# Shaping an antibody Fv to a bacterial RNA-binding protein

The surface covered by this antibody fragment runs across two helices of its target, an RNA-binding protein from Chitinophagaceae, and onto the neighboring strands and loops. The helices offer a mix of polar and nonpolar side chains, while the strands carry several aromatic rings and an arginine. Every structure and every binding outcome described here is a computational prediction, with no measurement behind it.

Target sequence: MNIKVSNLNRLTTVQHLLNLFVPFGVVQSVKIVKKDITGRSQGTGYVKMDRFSGNSAINGLNYFRFMNFYIEVSEAPM

Starting Fv: VH: QVQLLQSGAELVRPGSSVKISCKASGYDFTSYWMHWVKQRPGQGLEWIGQILPFAGYTHYNGNFRDKATLTADKSSSTAYMHLSSLTSEDSAVYFCARADNGWNNFDYWGQGTLVTVSA VL: DIQMTQSPASLSVSVGETVTITCRASENGYSLLIWYQQKQGKSPQLLVYATEILHDGVPSRFSGSGSGTQYSLKINSLQSEDFGSYYCQHMYGAPWTFGAGTKLEIK

Modelled complex:
């Protein structure tokens, strides 16, 4: 399952996002979308987990206040 | 000034139950995992489980799945741990601890609650 | 579950000595290891997180290192306030298991 995380604080790193998801299960991969020229985060990340763990994370974290932002967590479109 | 204030010591009989409280102040209670840790006299630390008050999501150490129940009251910023079917093996100090959102390290701990199970 | 094998179980040492405490994870810990200090009768206190990052206010005589399955906490020039118990903890996946502890005693 690929999970989209939106409205991340721009200071959120791959490690922050990993640590947010590991309570729900094994994290297979994490990435944060950046603008290559500036290196700034676009406030979007992706997390890959098995379907059971991913559904638990979506249910537990959607609209969760993380680093002062209310994040949106959903299954990635596609 | 984050503070975690736990309820007082408990002296209880075998077969009974106890509910320990952990009142949080100085931060947004709903936005951080709360953990519980057991320490038997002269022994090490044992992780019991965790709760995220925002959604009520819980996760337990398998050794405690039939022993401990974690709840949270968002209106009072208080986490609870209920321990059932007490035996002498449950005599310990129990800590609550907040996990940091960045690294999951337990950055603030309660003072501990001593539970003594005695016939 | 990831098991943490911490050694030694106890040390009897003098002020000014250098000590090393080790933790071995049963699986790759991905450098997500934490060290706590606990004084007798007190709650544990965070010393080191992410294997090597010192928590605010922790003296520089403490250092953490390691990767994979092998991790260490080193205390240089030990001070009287450093005696107590030390615990490692992994943070890769629940259950968040602790090492059995190392009791550091005055010689």
């Amino acid at each position: 399952m690929n999970i989209k995380v939106s409205n991340l604080n721009r200071l959120t790193t791959v490690q922050h996002l990993l640590n947010l998801f590991v309570p729900f299960g094994v994290v297979q991969s994490v990435k944060i979308v950046k603008k290559d020229i500036t290196g700034r985060s676009q406030g979007t990340g992706y997390v890959k987990m098995d379907r059971f763990s991913g559904n638990s994370a979506i249910n537990g974290l959607n609209y969760f206040r993380f680093m002062n932002f209310y994040i949106e967590v959903s299954e990635a479109p596609m | 000034q984050v503070q975690l204030l736990q309820s007082g010591a408990e002296l209880v009989r075998p077969g009974s139950s106890v509910k320990i409280s952990c009142k949080a102040s100085g931060y947004d209670f709903t936005s951080y995992w709360m953990h519980w840790v057991k320490q038997r006299p002269g022994q090490g630390l044992e992780w019991i489980g965790q709760i995220l008050p925002f959604a009520g999501y819980t996760h337990y150490n398998g050794n405690f799945r039939d022993k401990a129940t974690l709840t949270a009251d968002k209106s009072s910023s208080t986490a609870y741990m209920h321990l059932s079917s007490l035996t002498s093996e449950d005599s310990a100090v129990y800590f609550c601890a907040r996990a940091d959102n960045g690294w999951n390290n337990f950055d603030y701990w309660g003072q501990g609650t001593l539970v003594t199970v005695s016939a | 579950d990831i098991q943490m094998t911490q050694s030694p179980a106890s040390l009897s040492v003098s002020v000014g000595e250098t000590v090393t405490i080790t933790c071995r994870a049963s699986e790759n810990g991905y450098s997500l290891l934490i060290w706590y200090q606990q004084k007798q009768g007190k709650s544990p206190q965070l010393l080191v997180y992410a294997t090597e990052i010192l928590h605010d206010g922790v003296p520089s005589r403490f250092s953490g290192s390691g990767s994979g399955t092998q991790y260490s906490l080193k205390i240089n020039s030990l001070q009287s306030e450093d005696f107590g118990s030390y615990y490692c903890q992994h943070m890769y996946g629940a259950p968040w298991t602790f090492g059995a502890g190392t009791k550091l005693e005055i010689k």

Residues are numbered sequentially along each chain, not by an antibody numbering scheme. Binder residues carry the prefix VH or VL, and all others belong to the target. Each variant is made from, and compared with, the best design so far, called the parent.

In the starting model, VH W33, VH Y57 and VL W96 cover the target's helical patch of V22, P23, F24 and S56. CDR-H2 lies against target G60, Y63 and F64, and VH D28 forms a salt bridge with R65. CDR-H3 reaches from target Q15 and N19 across to F66.

## The light-chain edge

Against the starting design, the VL Y92D variant loses on predicted affinity. The tyrosine, in CDR-L3, only grazes target V22, yet with aspartate the complex can no longer be modelled with confidence. A charge may be unwelcome beside a nonpolar valine, or the ring may support its own loop, but so faint a contact does not settle the matter. The starting design remains the parent.

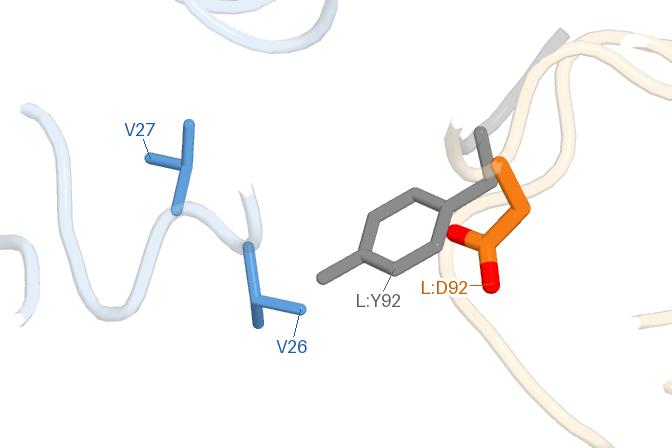
VL Y92D near target V26 and V27, with the variant laid onto the parent's pose, the old side chain gray, the new one orange and target residues blue. Dashes in these pictures mark polar contacts in a single prediction; the text counts only contacts that most of the models share.

## The strand face and its surroundings

The variant combining VH S31F and VH F54W is classed as affinity-enhancing in the prediction. The serine in CDR-H1 hardly reaches target F64 and R65, whereas phenylalanine rests against both. In CDR-H2, tryptophan keeps the old phenylalanine's contacts with target Y63 and F64 and adds a hydrogen bond to the backbone of N62, something its ring NH allows and a phenyl ring cannot offer. VH D28 also settles against R65.

Either change could account for the gain, since a flat ring suits both an aromatic neighbor and the long side chain of arginine. Both are carried into the new parent.

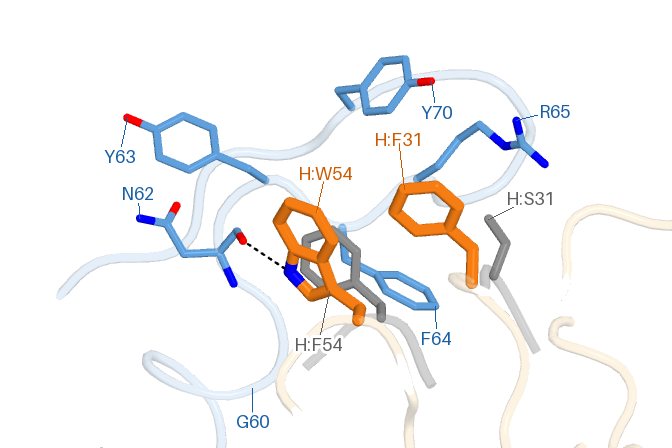
VH S31F and VH F54W beside target G60, N62, Y63, F64, R65 and Y70.

Carrying VH L52S and VL W96R, the binder is predicted to interact far more weakly than the parent. The leucine lies against target F64 and the tryptophan covers V22 and P23, and without them no dependable pose emerges. Serine offers little nonpolar surface, and arginine brings a charge to a hydrophobic patch. Either could be damaging, and both are discarded.

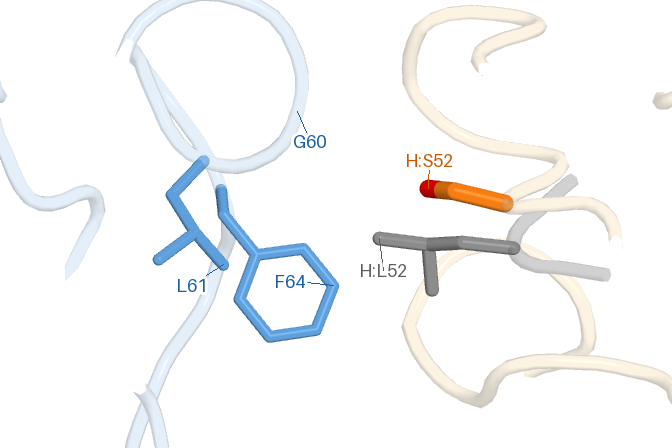
VH L52S with target G60, L61 and F64.

Predicted binding after VH F31L and VH L52V is much weaker. Both parent residues contact target F64, and the phenylalanine also meets R65. The replacements are still hydrophobic, but they are smaller, and the variant has no reliable placement on the target. Size and shape may therefore matter around F64 as well as hydrophobicity, although the pair does not show which change costs more. The parent stands.

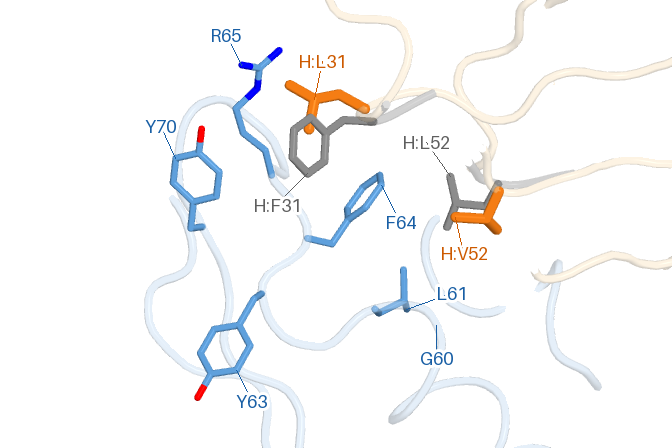
VH F31L and VH L52V, laid onto the parent's pose, with target G60, L61, Y63, F64, R65 and Y70.

With VH F31E and VH W54H, computed binding comes out weaker than for the parent. The glutamate lies along target R65 and forms a salt bridge with it, but gives up the phenylalanine's contact with F64. Meanwhile VH D28 loses both its salt bridge and its packing with R65, so the arginine has merely changed partners. Histidine retains the hydrogen bond to the N62 backbone and the contact with F64, but no longer covers Y63. The variant appears to surrender aromatic packing for no net gain in charge pairing, and it is dropped.

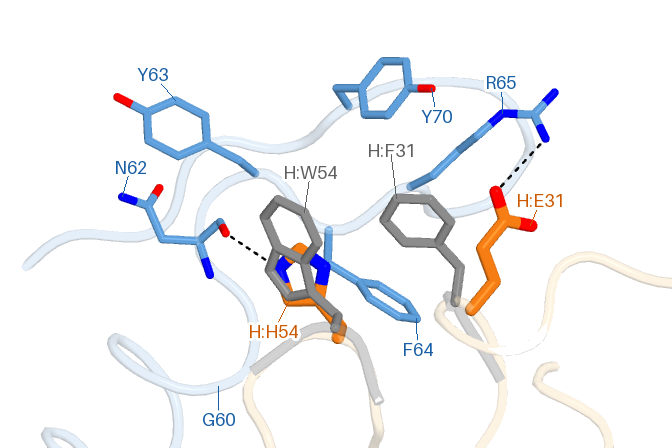
VH F31E and VH W54H with target G60, N62, Y63, F64, R65 and Y70.

With VH D28Q applied, binding is expected to be reduced. The parent's aspartate sits against target R65 and pairs with its positive charge. Glutamine can make hydrogen bonds but is neutral, and the variant's pose is uncertain. Because this change comes alone, it supports the inference that the salt bridge is useful. The aspartate stays.

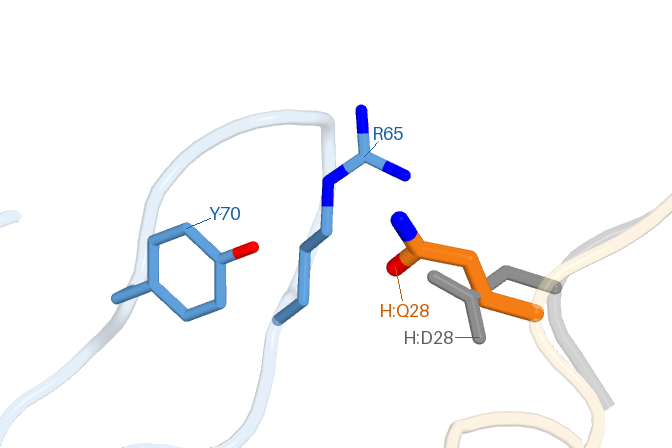
VH D28Q beside target R65 and Y70.

## The helices and the loops that cover them

Set against the parent, the VH A55P variant loses heavily on predicted affinity. The alanine fits against target G60, where the absence of a side chain lets CDR-H2 come close to the helix. Proline gives no convincing model of the complex. Its ring restricts the backbone and removes an amide hydrogen, so it may distort the loop or crowd this close approach. It is not retained.

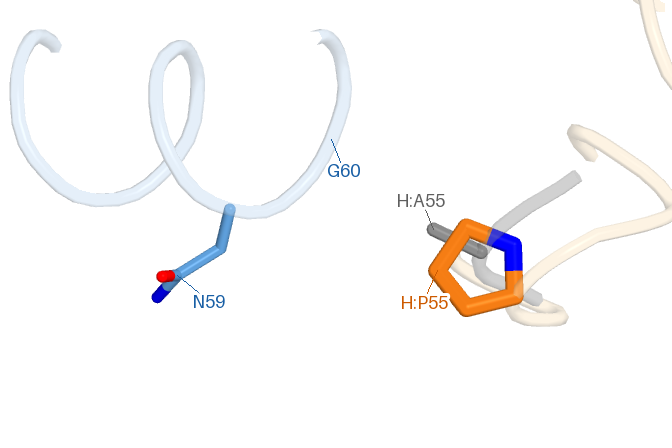
VH A55P, laid onto the parent's pose, beside target N59 and G60.

The pair VH W33Y and VH G102Q is predicted to be strongly affinity-reducing. In the parent, the tryptophan spans target P23 and F24, and the glycine's backbone forms a hydrogen bond with N19. The variant cannot be placed with confidence. Tyrosine presents a smaller ring to the patch, while glutamine adds bulk where the CDR-H3 backbone itself meets the target. Either explanation is plausible, and neither change is kept.

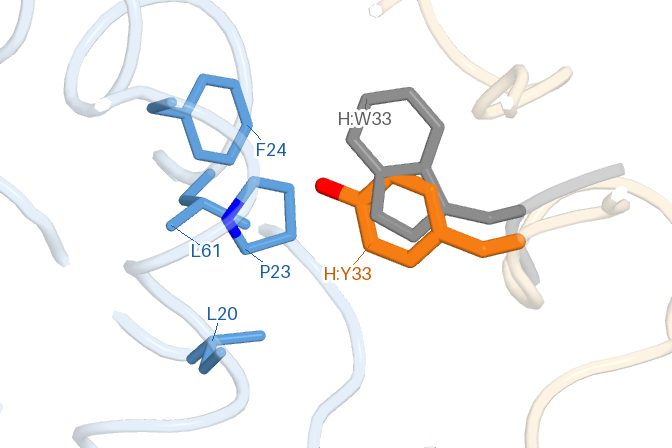
VH W33Y with target L20, P23, F24 and L61.

Carrying VH N101Q, the binder forms a predicted interaction that is far stronger than the parent's. The asparagine in CDR-H3 rests on target F66. Glutamine preserves that contact and also hydrogen-bonds to the backbone of R65 and M67.

The two side chains end in the same amide and differ by a single methylene group, so the likely explanation is reach. The longer one can bring its amide to backbone groups at the end of the strand that the shorter one misses. This variant becomes the parent.

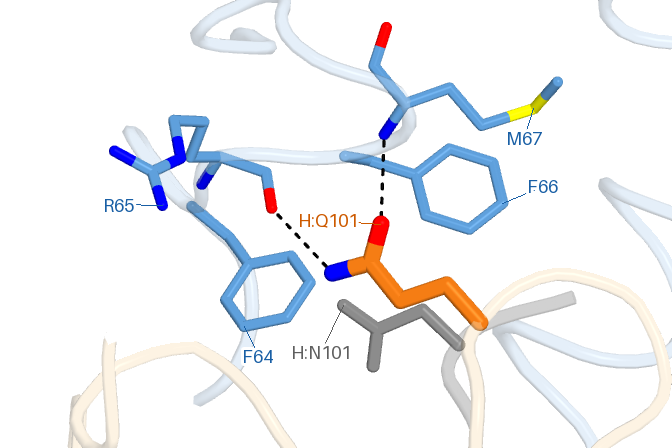
VH N101Q with target F64, R65, F66 and M67.

Modelled binding after VH F31R and VH Y57W is much weaker. The parent's phenylalanine contacts target F64 and R65, and its tyrosine lies on F24, but the variant yields no trustworthy pose. Arginine would place a positive charge next to R65, and tryptophan may be too bulky for the space beside F24. The two effects cannot be separated, and the parent is unchanged.

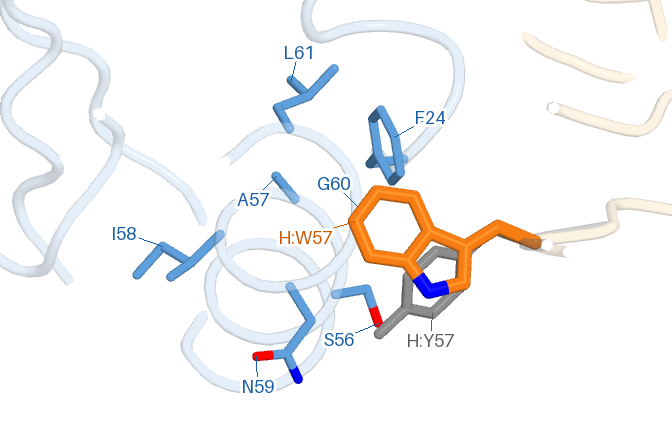
VH Y57W, laid onto the parent's pose, with target F24 and the stretch from S56 to L61.

With VH A55S, predicted binding comes out stronger than for the parent. Serine stays against target G60, as alanine does, and adds a hydrogen bond to its backbone. Taken with the proline result, this suggests that the position suits a small residue that leaves the loop's shape alone, and that a hydroxyl can make use of the accessible helix backbone. The serine is carried forward.

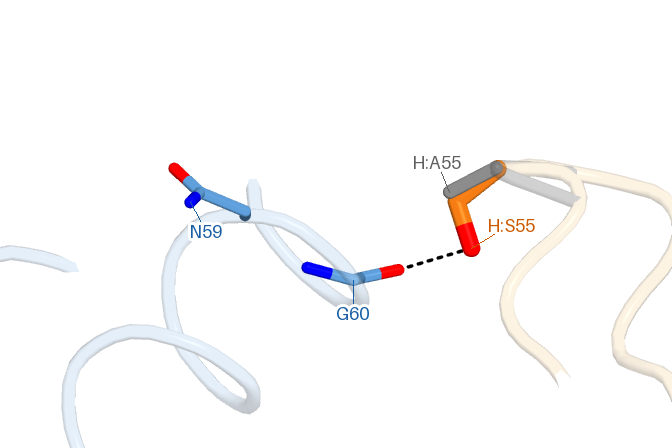
VH A55S beside target N59 and G60.

With VH Y57N and VL L32H applied, binding is presumably maintained, as the prediction is about level with the parent's. The tyrosine contacts target F24 and S56, while asparagine keeps only F24, and the nearby hydrogen bond from VH S55 to G60 disappears. In CDR-L1, histidine brushes target Q15 and N19 as lightly as leucine does. The contacts do not explain why these losses cost so little. With no clear gain, the parent is retained.

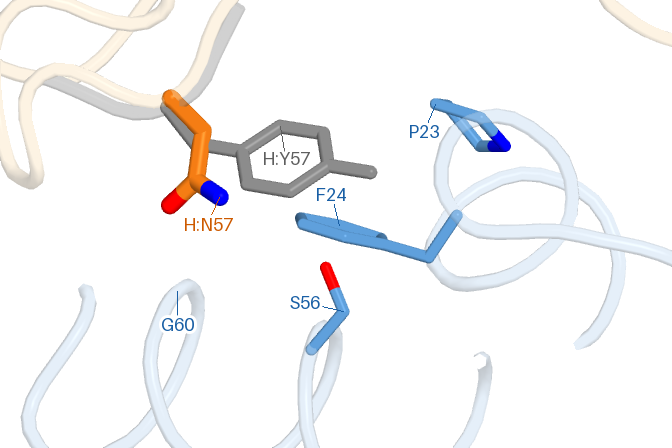
VH Y57N with target P23, F24, S56 and G60.

## The contact with target F64 and R65

Compared with the parent, the VH F31L variant loses on computed affinity. Leucine contacts target F64 and R65 just as phenylalanine does, but its neighbors adjust. VH W54 gains contact with target Y70 and VH Q101 with F64, while VH D28 no longer packs against R65 and VH W54 loses its hydrogen bond to N62.

The ring may thus help to hold the surrounding residues in place, and phenylalanine stays. The loss is milder than when this change accompanied VH L52V, which hints that the valine contributed there, although the parent has since changed.

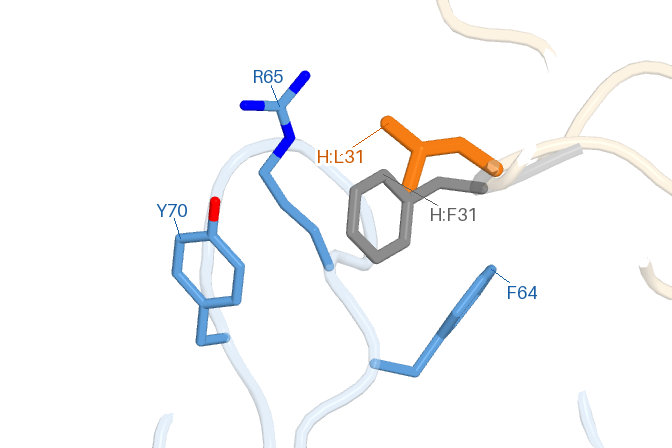
VH F31L with target F64, R65 and Y70.

## The helix from target Q15 to P23

The change VH N104L is classed as affinity-neutral by prediction. Asparagine in CDR-H3 hydrogen-bonds to the backbone of target N19, whereas leucine simply packs against that residue. The two side chains are similar in size, and the nonpolar contact seems to make up for the polar one. The parent keeps its asparagine.

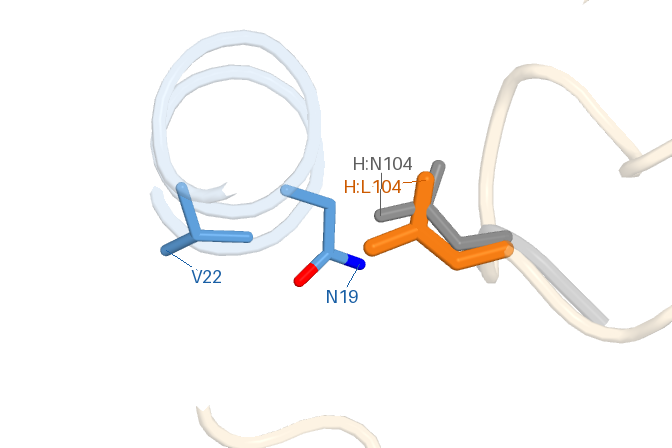
VH N104L beside target N19 and V22.

Carrying VL A94L, the binder has a modelled interaction that roughly matches the parent's. The alanine in CDR-L3 has no consistent contact with the target, and the longer leucine reaches P23. That proline is already covered by VH W33 and VL W96, so there may be little left to gain by touching it from the rim. The change is not adopted.

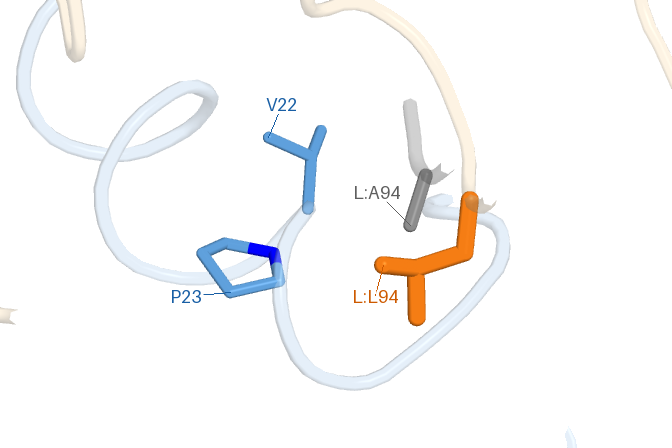
VL A94L beside target V22 and P23.

Binding after VH W33M and VH N104D is predicted to be far weaker, and the Fv shifts on the target. Methionine abandons the tryptophan's place on target P23 and F24 and only skims N19. Aspartate loses the asparagine's hydrogen bond to the N19 backbone, remaining in slight contact with H16 and N19, and VH Y57 slips off S56.

Since leucine is tolerated at VH position 104, loss of the hydrogen bond alone is an unlikely cause. The missing tryptophan ring, the new negative charge, or both may be responsible. Neither change is kept.

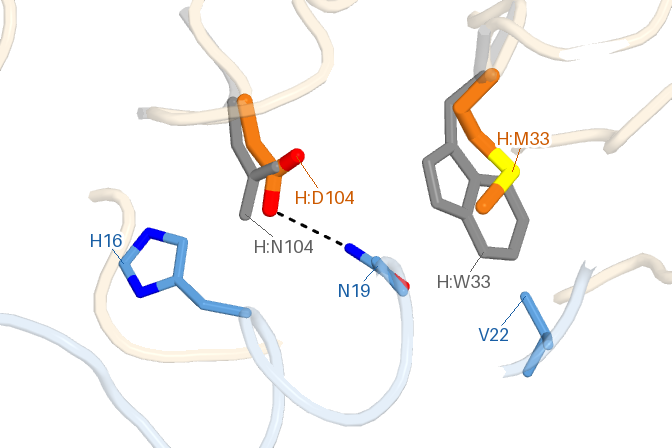
VH W33M and VH N104D, with the parent laid onto the new pose, near target H16, N19 and V22.

With VH W103F, predicted binding comes out about equal to the parent's. Both rings lie against target Q15, so the smaller one appears sufficient for this contact at the edge of the site. The tryptophan is retained.

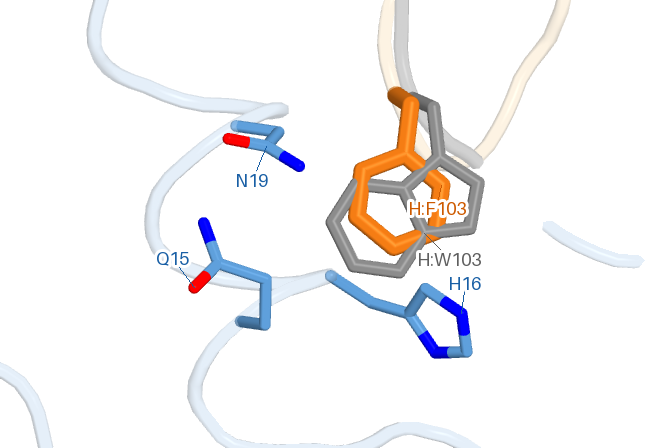
VH W103F with target Q15, H16 and N19.

## The interface as a whole

The best design overall carries VH S31F, F54W, A55S and N101Q, with VL unchanged. Its interface is modelled with confidence, and it is predicted to bind far more strongly than the starting Fv.

Final Fv: VH: QVQLLQSGAELVRPGSSVKISCKASGYDFTFYWMHWVKQRPGQGLEWIGQILPWSGYTHYNGNFRDKATLTADKSSSTAYMHLSSLTSEDSAVYFCARADQGWNNFDYWGQGTLVTVSA VL: DIQMTQSPASLSVSVGETVTITCRASENGYSLLIWYQQKQGKSPQLLVYATEILHDGVPSRFSGSGSGTQYSLKINSLQSEDFGSYYCQHMYGAPWTFGAGTKLEIK

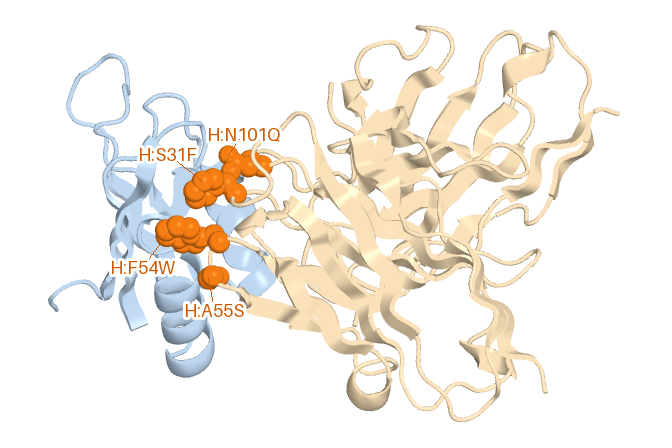
The whole final complex, with the target pale blue, the binder pale orange and the side chains that differ from the start as orange spheres.

On the strand face, the predictions favor broad nonpolar cover for target Y63, F64 and R65, supplied by VH F31, L52 and W54, together with an acidic partner for R65 at VH position 28. They also favor polar side chains of the proper length to meet the target's backbone. Glutamine at VH 101, reaching R65 and M67, gives the largest gain from a single change, and serine at VH 55 adds a further one at G60.

On the helices, the favored design keeps VH W33 and VL W96 over target V22, P23 and F24, and VH G102 against N19, though these residues were changed only in pairs. The predictions allow more freedom elsewhere, accepting asparagine or leucine at VH 104, tryptophan or phenylalanine at VH 103, and alanine or leucine at VL 94.

They argue against proline at VH 55, removal of the charge at VH 28, leucine at VH 31 and aspartate at VL 92. More tentatively, they discourage shrinking the nonpolar residues that surround target F64 and P23, or replacing them with charged ones.